# Reading a nanobody interface, one substitution at a time

The starting design is a 116-residue nanobody modelled against an ASCH domain-containing protein from Photobacterium.

Target sequence: MLKMAIIDLLFLSRFEEDILAGKKTITIRDEADSHYEVGSRVNGVIYEESRVFCQLDITGVEPVSIDALNQSHAERENMPLSVLKDVLEEIYPKTRDLYVVSFQLVAK

Starting binder: EVQLVESGGGLVQPGRSLTLSCAASGFTYPIEMMGWYRQAPGKQRELVAAITDKGTNYADSVKGRFTISRDNAKNSIYLQMNSLRPEDTALYYCAAAATWFPDAYWGQGTQVTVSS

The two are predicted to dock like this:
């Protein structure tokens, strides 16, 4: 019965414009929020408003150590690398093993 | 270390009120968003109310009954829940995000049960 045909991928509102402009194409999450199916289509949803703002095709889910994050990850997150590492350590202080969730904006 | 500590949950009769509190500590960057989300058994986590520099947002199901407020000096938010209904029964989570956070940080939750 449950046909959750589409899973939600939640974002803070500050990233809406970046995602819609193609400037942010990954989000880095811990293991608990990494179970997206490659090839599936998900809703992009704004946390603060509970509002679907786009659809995204999941193109990759790849493990990464926070220590191995590099300039390519920072560019795809659309933030400076040092800031990216700082905030991820703050959100996920109990693990260095994270996941790069890659996505592509679905054209309307 | 970032912490969000929720309190104020409990068992109450329909029509009664509760106030939830959430205190944030350990954030290095300024907090840009705090909010309350809830998850009932068998359902997905849903927004209840959020507060940002731009104002507040409420789920349609709680408008007029719930009020979110913020005390910036204490890095705390509150949820005043009036006219509670059985369908408000859920685990209520505090969430917060600071500048540049790619995702929100979540508390452990506080249970609200509305039952006669």
């Amino acid at each position: 019965m449950l046909k959750m045909a589409i899973i939600d991928l939640l974002f803070l509102s500050r990233f809406e414009e970046d995602i819609l402009a193609g400037k942010k194409t990954i989000t880095i999450r811990d293991e608990a929020d990494s179970h997206y199916e490659v090839g599936s289509r998900v809703n992009g949803v704004i946390y603060e408003e509970s509002r679907v703002f786009c659809q995204l095709d999941i193109t990759g889910v790849e493990p990464v150590s926070i220590d191995a994050l590099n300039q390519s990850h920072a560019e795809r997150e659309n933030m400076p690398l040092s800031v990216l590492k700082d905030v991820l350590e703050e959100i996920y202080p109990k693990t260095r093993d994270l996941y790069v969730v890659s996505f592509q904006l679905v054209a309307k | 270390e970032v912490q969000l500590v929720e309190s104020g949950g409990g068992l109450v009769q329909p029509g009664r009120s509760l106030t939830l509190s959430c205190a944030a500590s350990g954030f290095t960057y300024p907090i840009e968003m705090m909010g309350w989300y809830r998850q009932a058994p068998g359902k997905q986590r849903e927004l209840v109310a959020a507060i940002t520099d731009k104002g507040t947002n409420y789920a349609d199901s709680v408008k007029g009954r719930f009020t979110i407020s913020r005390d910036n000096a204490k890095n705390s938010i509150y949820l005043q829940m009036n006219s509670l209904r059985p369908e408000d029964t859920a685990l209520y989570y505090c969430a917060a995000a600071a500048t540049w956070f790619p995702d929100a940080y979540w508390g452990q939750g506080t249970q609200v049960t509305v039952s006669s």

All structures and binding outcomes here are computed predictions, not measurements. Residues are numbered sequentially along each chain, not by an antibody scheme.

The binder's CDR3 loop lays W100, F101 and P102 along a target helix bearing V83, V87, E90 and I91, while its D103 forms a salt bridge with target R29. CDR1 meets the same helix and pairs binder E32 with target R14. CDR2 and the framework cover the target loop from Y47 to S50.

Each round changes the working design, meaning the best so far.

## Round 1: F101D

Binder F101, in CDR3, rests against target V87, E90 and I91. If you put aspartate there, what would you anticipate for binding?

Result: A predicted decline, so F101 stays.

The packing disappears, and binder T28 loses a hydrogen bond to target E90. Trading a nonpolar ring for a negative charge beside that glutamate probably explains the cost.

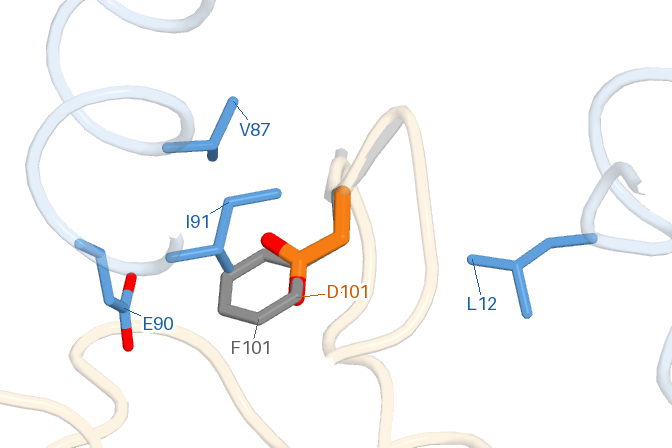
F101D with target V87, E90 and I91, showing the old side chain in gray, the new in orange and target residues in blue. Throughout, dashed lines are the polar contacts of just the one model drawn; the text follows the consensus of the predictions, so the two can differ.

## Round 2: P102A

Next along CDR3, P102 touches target V87, L88 and I91. Would alanine make binding weaker or stronger?

Result: Weaker, the prediction says, and proline is retained.

A102 makes a backbone hydrogen bond to target R29 but gives up the helix contacts. A methyl group seems too small for this hydrophobic site.

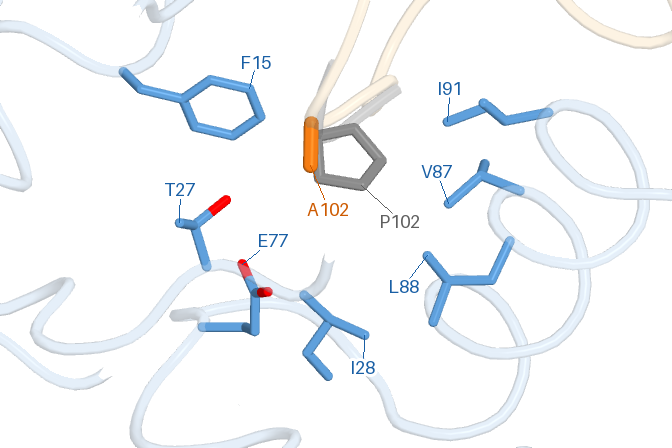
P102A among target F15, I28, V87, L88 and I91.

## Round 3: A97M

Binder A97, at the start of CDR3, sits against target L12. Is methionine an upgrade or a downgrade?

Result: Neither; it is a predicted sideways move, and alanine remains.

The longer side chain also reaches target Y47. Other contacts shift, with binder W100 gaining target F15 and binder D103 losing its hydrogen bond to target Y92. The gains and losses may cancel.

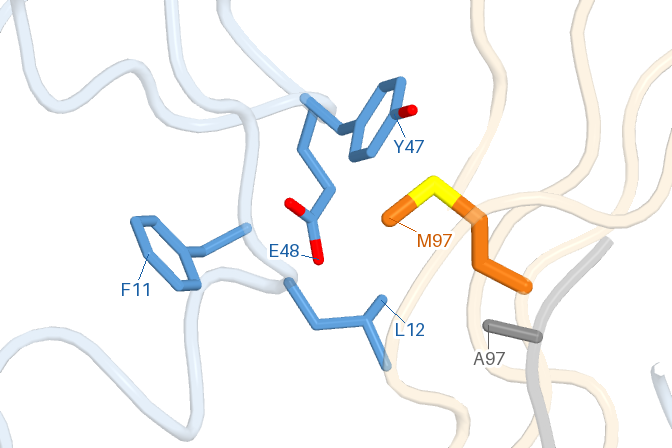
A97M beside target L12 and Y47.

## Round 4: F101I

Isoleucine is a branched, nonpolar replacement for the binder ring lying on target V87, E90 and I91. Would you expect poorer binding?

Result: Yes, much weaker binding is predicted, so F101 is kept.

The variant has no reliably placed complex to inspect. Hydrophobicity alone appears insufficient, and the ring's flat shape may matter.

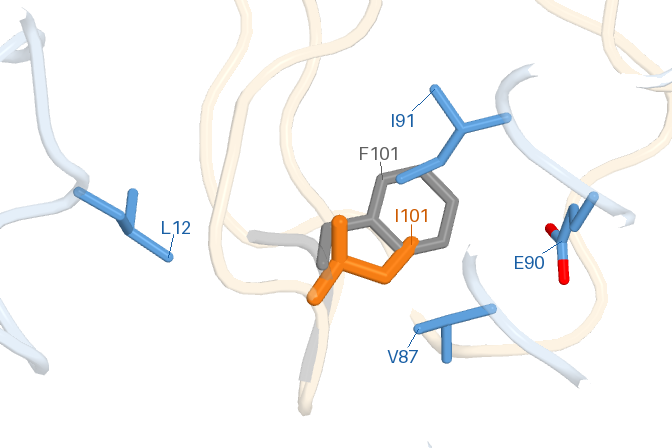
F101I with target V87, E90 and I91.

## Round 5: A50K

Binder A50, in CDR2, lies against target E48. True or false: lysine here makes binding less tight.

Result: True, far less tight in the prediction, and A50 stays.

Lysine could in principle pair with glutamate, but no dependable binding arrangement emerges. There may be too little room for a long side chain.

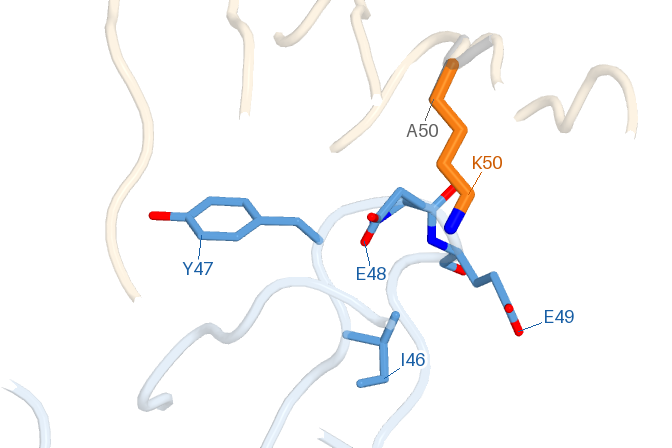
A50K laid onto the earlier design's pose, near target Y47, E48 and E49.

## Round 6: Y105R

Binder Y105, at the end of CDR3, leans on target I91. What outcome would you anticipate from arginine?

Result: A predicted improvement, and Y105R enters the working design.

R105 still touches I91, reaches target P93 and hydrogen-bonds to the backbone of target E90. Binder D103 also gains packing with target I91 and Y92. Arginine plausibly suits this helix end because its stem can pack while its tip donates a hydrogen bond.

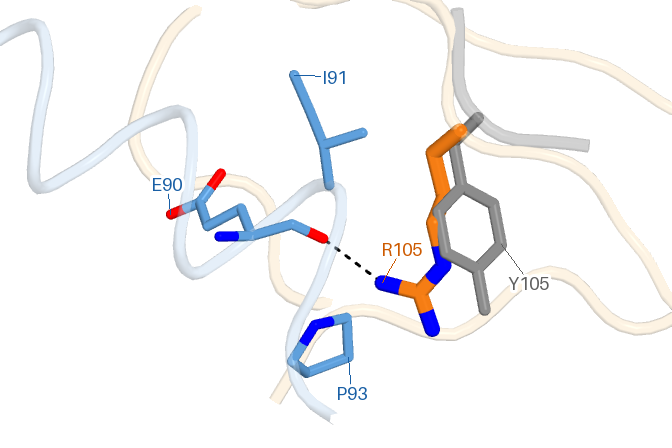
Y105R beside target E90, I91 and P93.

## Round 7: F27R

Binder F27, in CDR1, only grazes target E90. Would a positively charged arginine weaken binding or strengthen it?

Result: Binding is predicted to be much weaker, so phenylalanine remains.

The variant's position is uncertain, and the faint original contact does not explain the loss. F27 may support the fold of CDR1, as aromatic residues here often do.

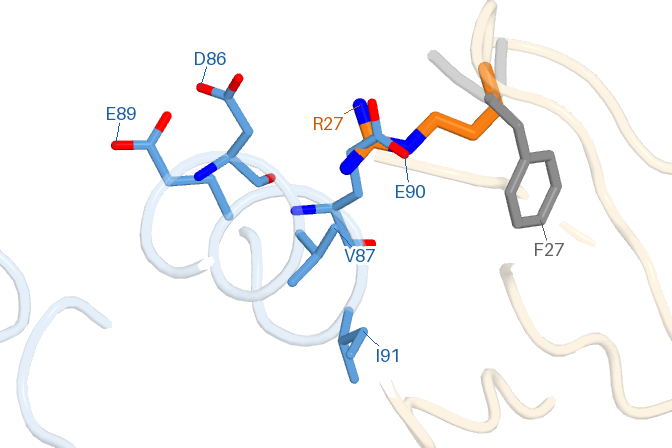
R27 of the F27R variant, overlaid on the earlier design's pose near target D86, E89 and E90.

## Round 8: W100L

In the working design, W100 of CDR3 covers target M79, P80 and V83. Is leucine an upgrade or a downgrade?

Result: A large predicted downgrade, and tryptophan stays.

L100 merely brushes target R14, F15, M79, V83 and V87. It probably lacks the breadth to cover the patch that the indole ring spans.

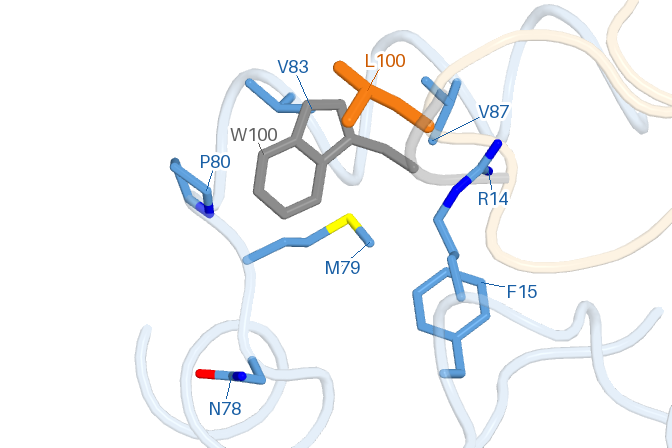
W100L among target R14, F15, M79, P80 and V83.

## Round 9: A104P

Binder A104, in CDR3, contacts target Y47. Would you expect a proline variant to bind less well?

Result: No, better binding is expected, and A104P is carried forward.

P104 touches both L12 and Y47 of the target. Binder D103 regains packing with Y47, though it and binder P102 lose some elsewhere. Proline's ring adds nonpolar surface and may also steady the loop.

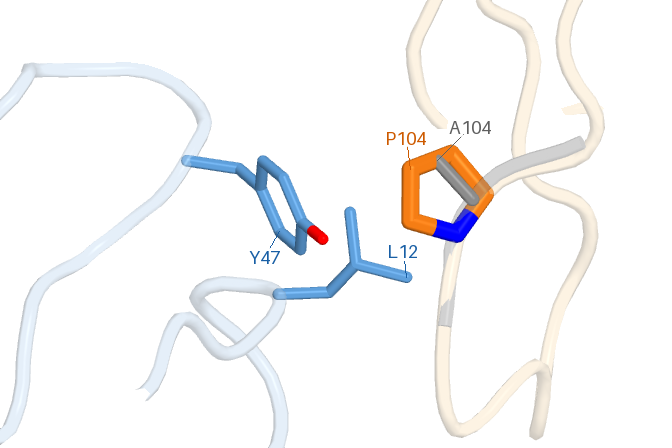
A104P against target L12 and Y47.

## Round 10: T28P

Binder T28, in CDR1, hydrogen-bonds to target E90 through both backbone and side chain. True or false: proline here loosens binding.

Result: True, and by a wide predicted margin, so T28 is retained.

P28 still touches E90, but has neither a backbone NH nor a hydroxyl to donate. Losing those bonds is the likely cause, and binder Y29 also slips off target V87.

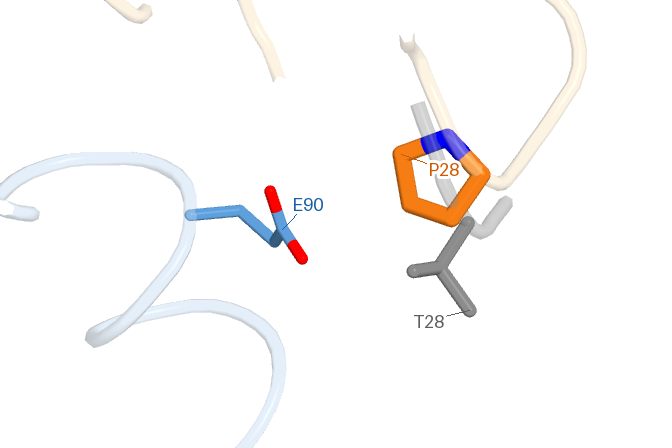
T28P next to target E90.

## Round 11: R105H

Binder R105 bonds to the backbone of target E90 and lies along I91 and P93. What would you anticipate from histidine?

Result: A decline in predicted binding, so arginine stays.

H105 hydrogen-bonds to the backbone of target I91 instead and loses the packing. The shorter side chain seems unable to do both jobs.

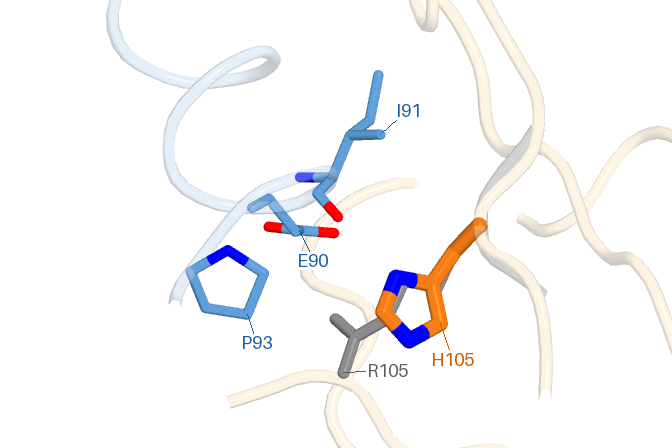
R105H near target E90, I91 and P93.

## Round 12: P102I

Binder P102 now packs only against target V87. Would isoleucine give weaker or stronger binding?

Result: Stronger, as modelled, and P102I joins the working design.

I102 reaches target F15, I28, E77 and L88. Taken with the alanine result, this suggests a largely hydrophobic recess that rewards more nonpolar bulk.

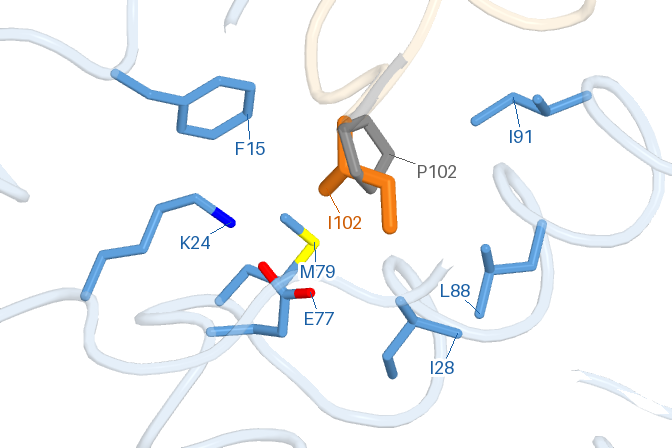
P102I among target F15, I28, E77 and L88.

## Round 13: F101Y

Tyrosine adds a hydroxyl to the binder ring that meets target V87, E90 and I91. Is that an upgrade or a downgrade?

Result: Neither; predicted binding is about level, and F101 remains.

Y101 preserves the packing and hydrogen-bonds to E90, while binder I102 trades target F15 and I28 for L84. The shared aromatic ring probably does the main work, with no clear net benefit from the extra bond.

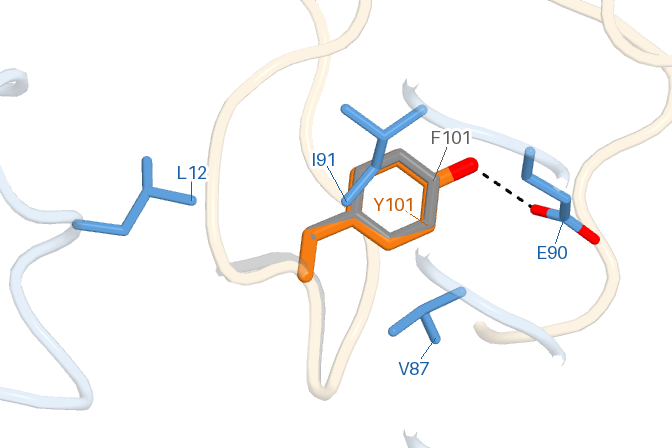
F101Y against target V87, E90 and I91.

## Round 14: F101L

Leucine offers target V87, E90 and I91 an aliphatic surface in place of binder F101. Would you anticipate poorer binding?

Result: Yes, far weaker binding is predicted, and the substitution is set aside.

L101 touches the same residues and adds a backbone hydrogen bond to target R14, so its contacts do not explain the drop. Binder I102 loses target F15 and I28, but that also happens with tyrosine. Ring shape is again the likelier distinction.

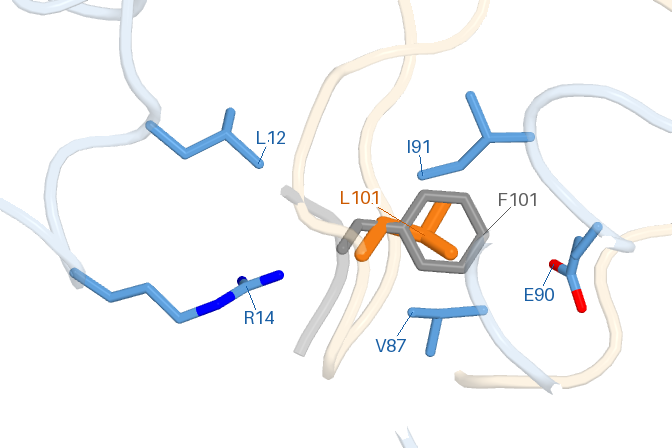
F101L with target R14, V87, E90 and I91.

## Round 15: T52G

Binder T52, in CDR2, makes only glancing contact with target E48. True or false: glycine makes binding less tight.

Result: False; computed binding is roughly equal, and threonine is kept.

G52 has no persistent target contact, while nearby binder N57 gains packing against E48. The threonine side chain apparently contributes little.

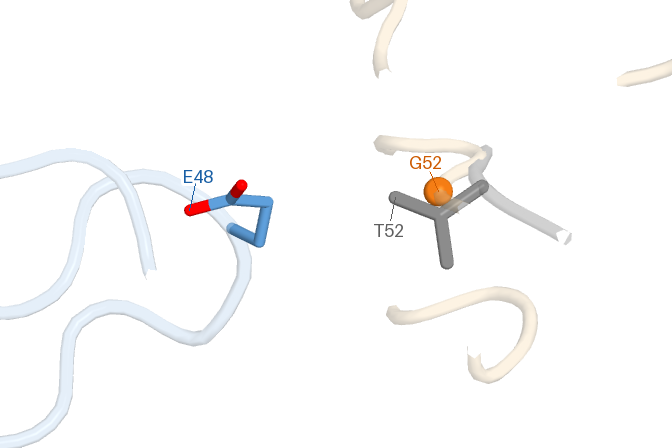
T52G near target E48.

## Round 16: F101K

Binder F101 touches the acidic target E90 as well as nonpolar V87 and I91. What would you anticipate from lysine?

Result: A steep predicted decline, so F101 stays.

No trustworthy pose emerges. Any attraction to E90 presumably fails to replace an aromatic face on the helix.

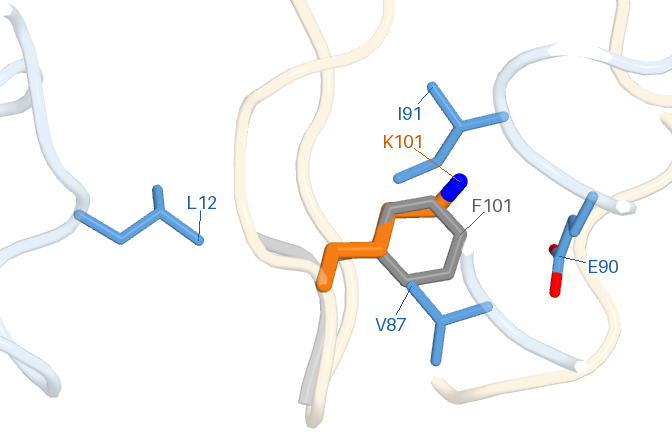
F101K with target V87, E90 and I91.

## The final design and what the target wants

The best design overall carries P102I, A104P and Y105R, all in CDR3. It is predicted to bind far better than the start, with a confidently modelled interface.

Final binder: EVQLVESGGGLVQPGRSLTLSCAASGFTYPIEMMGWYRQAPGKQRELVAAITDKGTNYADSVKGRFTISRDNAKNSIYLQMNSLRPEDTALYYCAAAATWFIDPRWGQGTQVTVSS

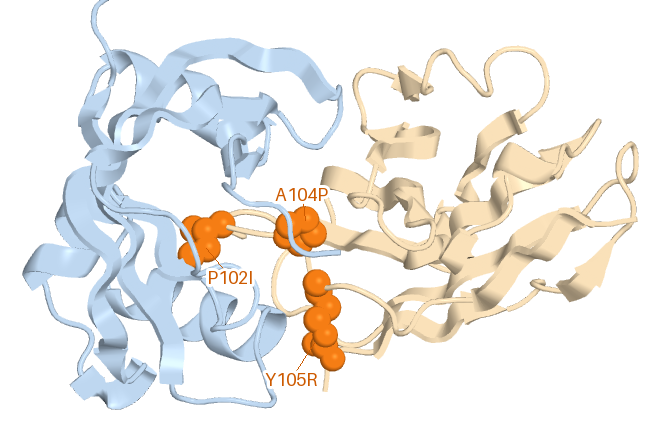
The final complex, with the target pale blue, the binder pale orange and side chains that differ from the start as orange spheres.

The predictions favor a CDR3 fitted closely to the target helix and its neighbouring hydrophobic surface. In the binder, that means broad tryptophan at 100, phenylalanine or tyrosine at 101, bulky nonpolar isoleucine at 102, proline at 104 and arginine at 105 to combine packing with a hydrogen bond. In CDR1, they favor keeping F27 and the hydrogen-bond donors of T28.

The salt bridges from binder E32 and D103 persist, as do the contacts of binder Y37 and W106 with target Y47, though no round tests them directly. Methionine at binder position 97 and glycine at 52 are tolerated without benefit.

The predictions argue against shrinking binder residues 100 or 102, removing the aromatic ring at 101, or placing proline at 28 or histidine at 105. They also discourage adding positive charge simply because a target glutamate is near: F27R, A50K and F101K all sharply reduce predicted binding.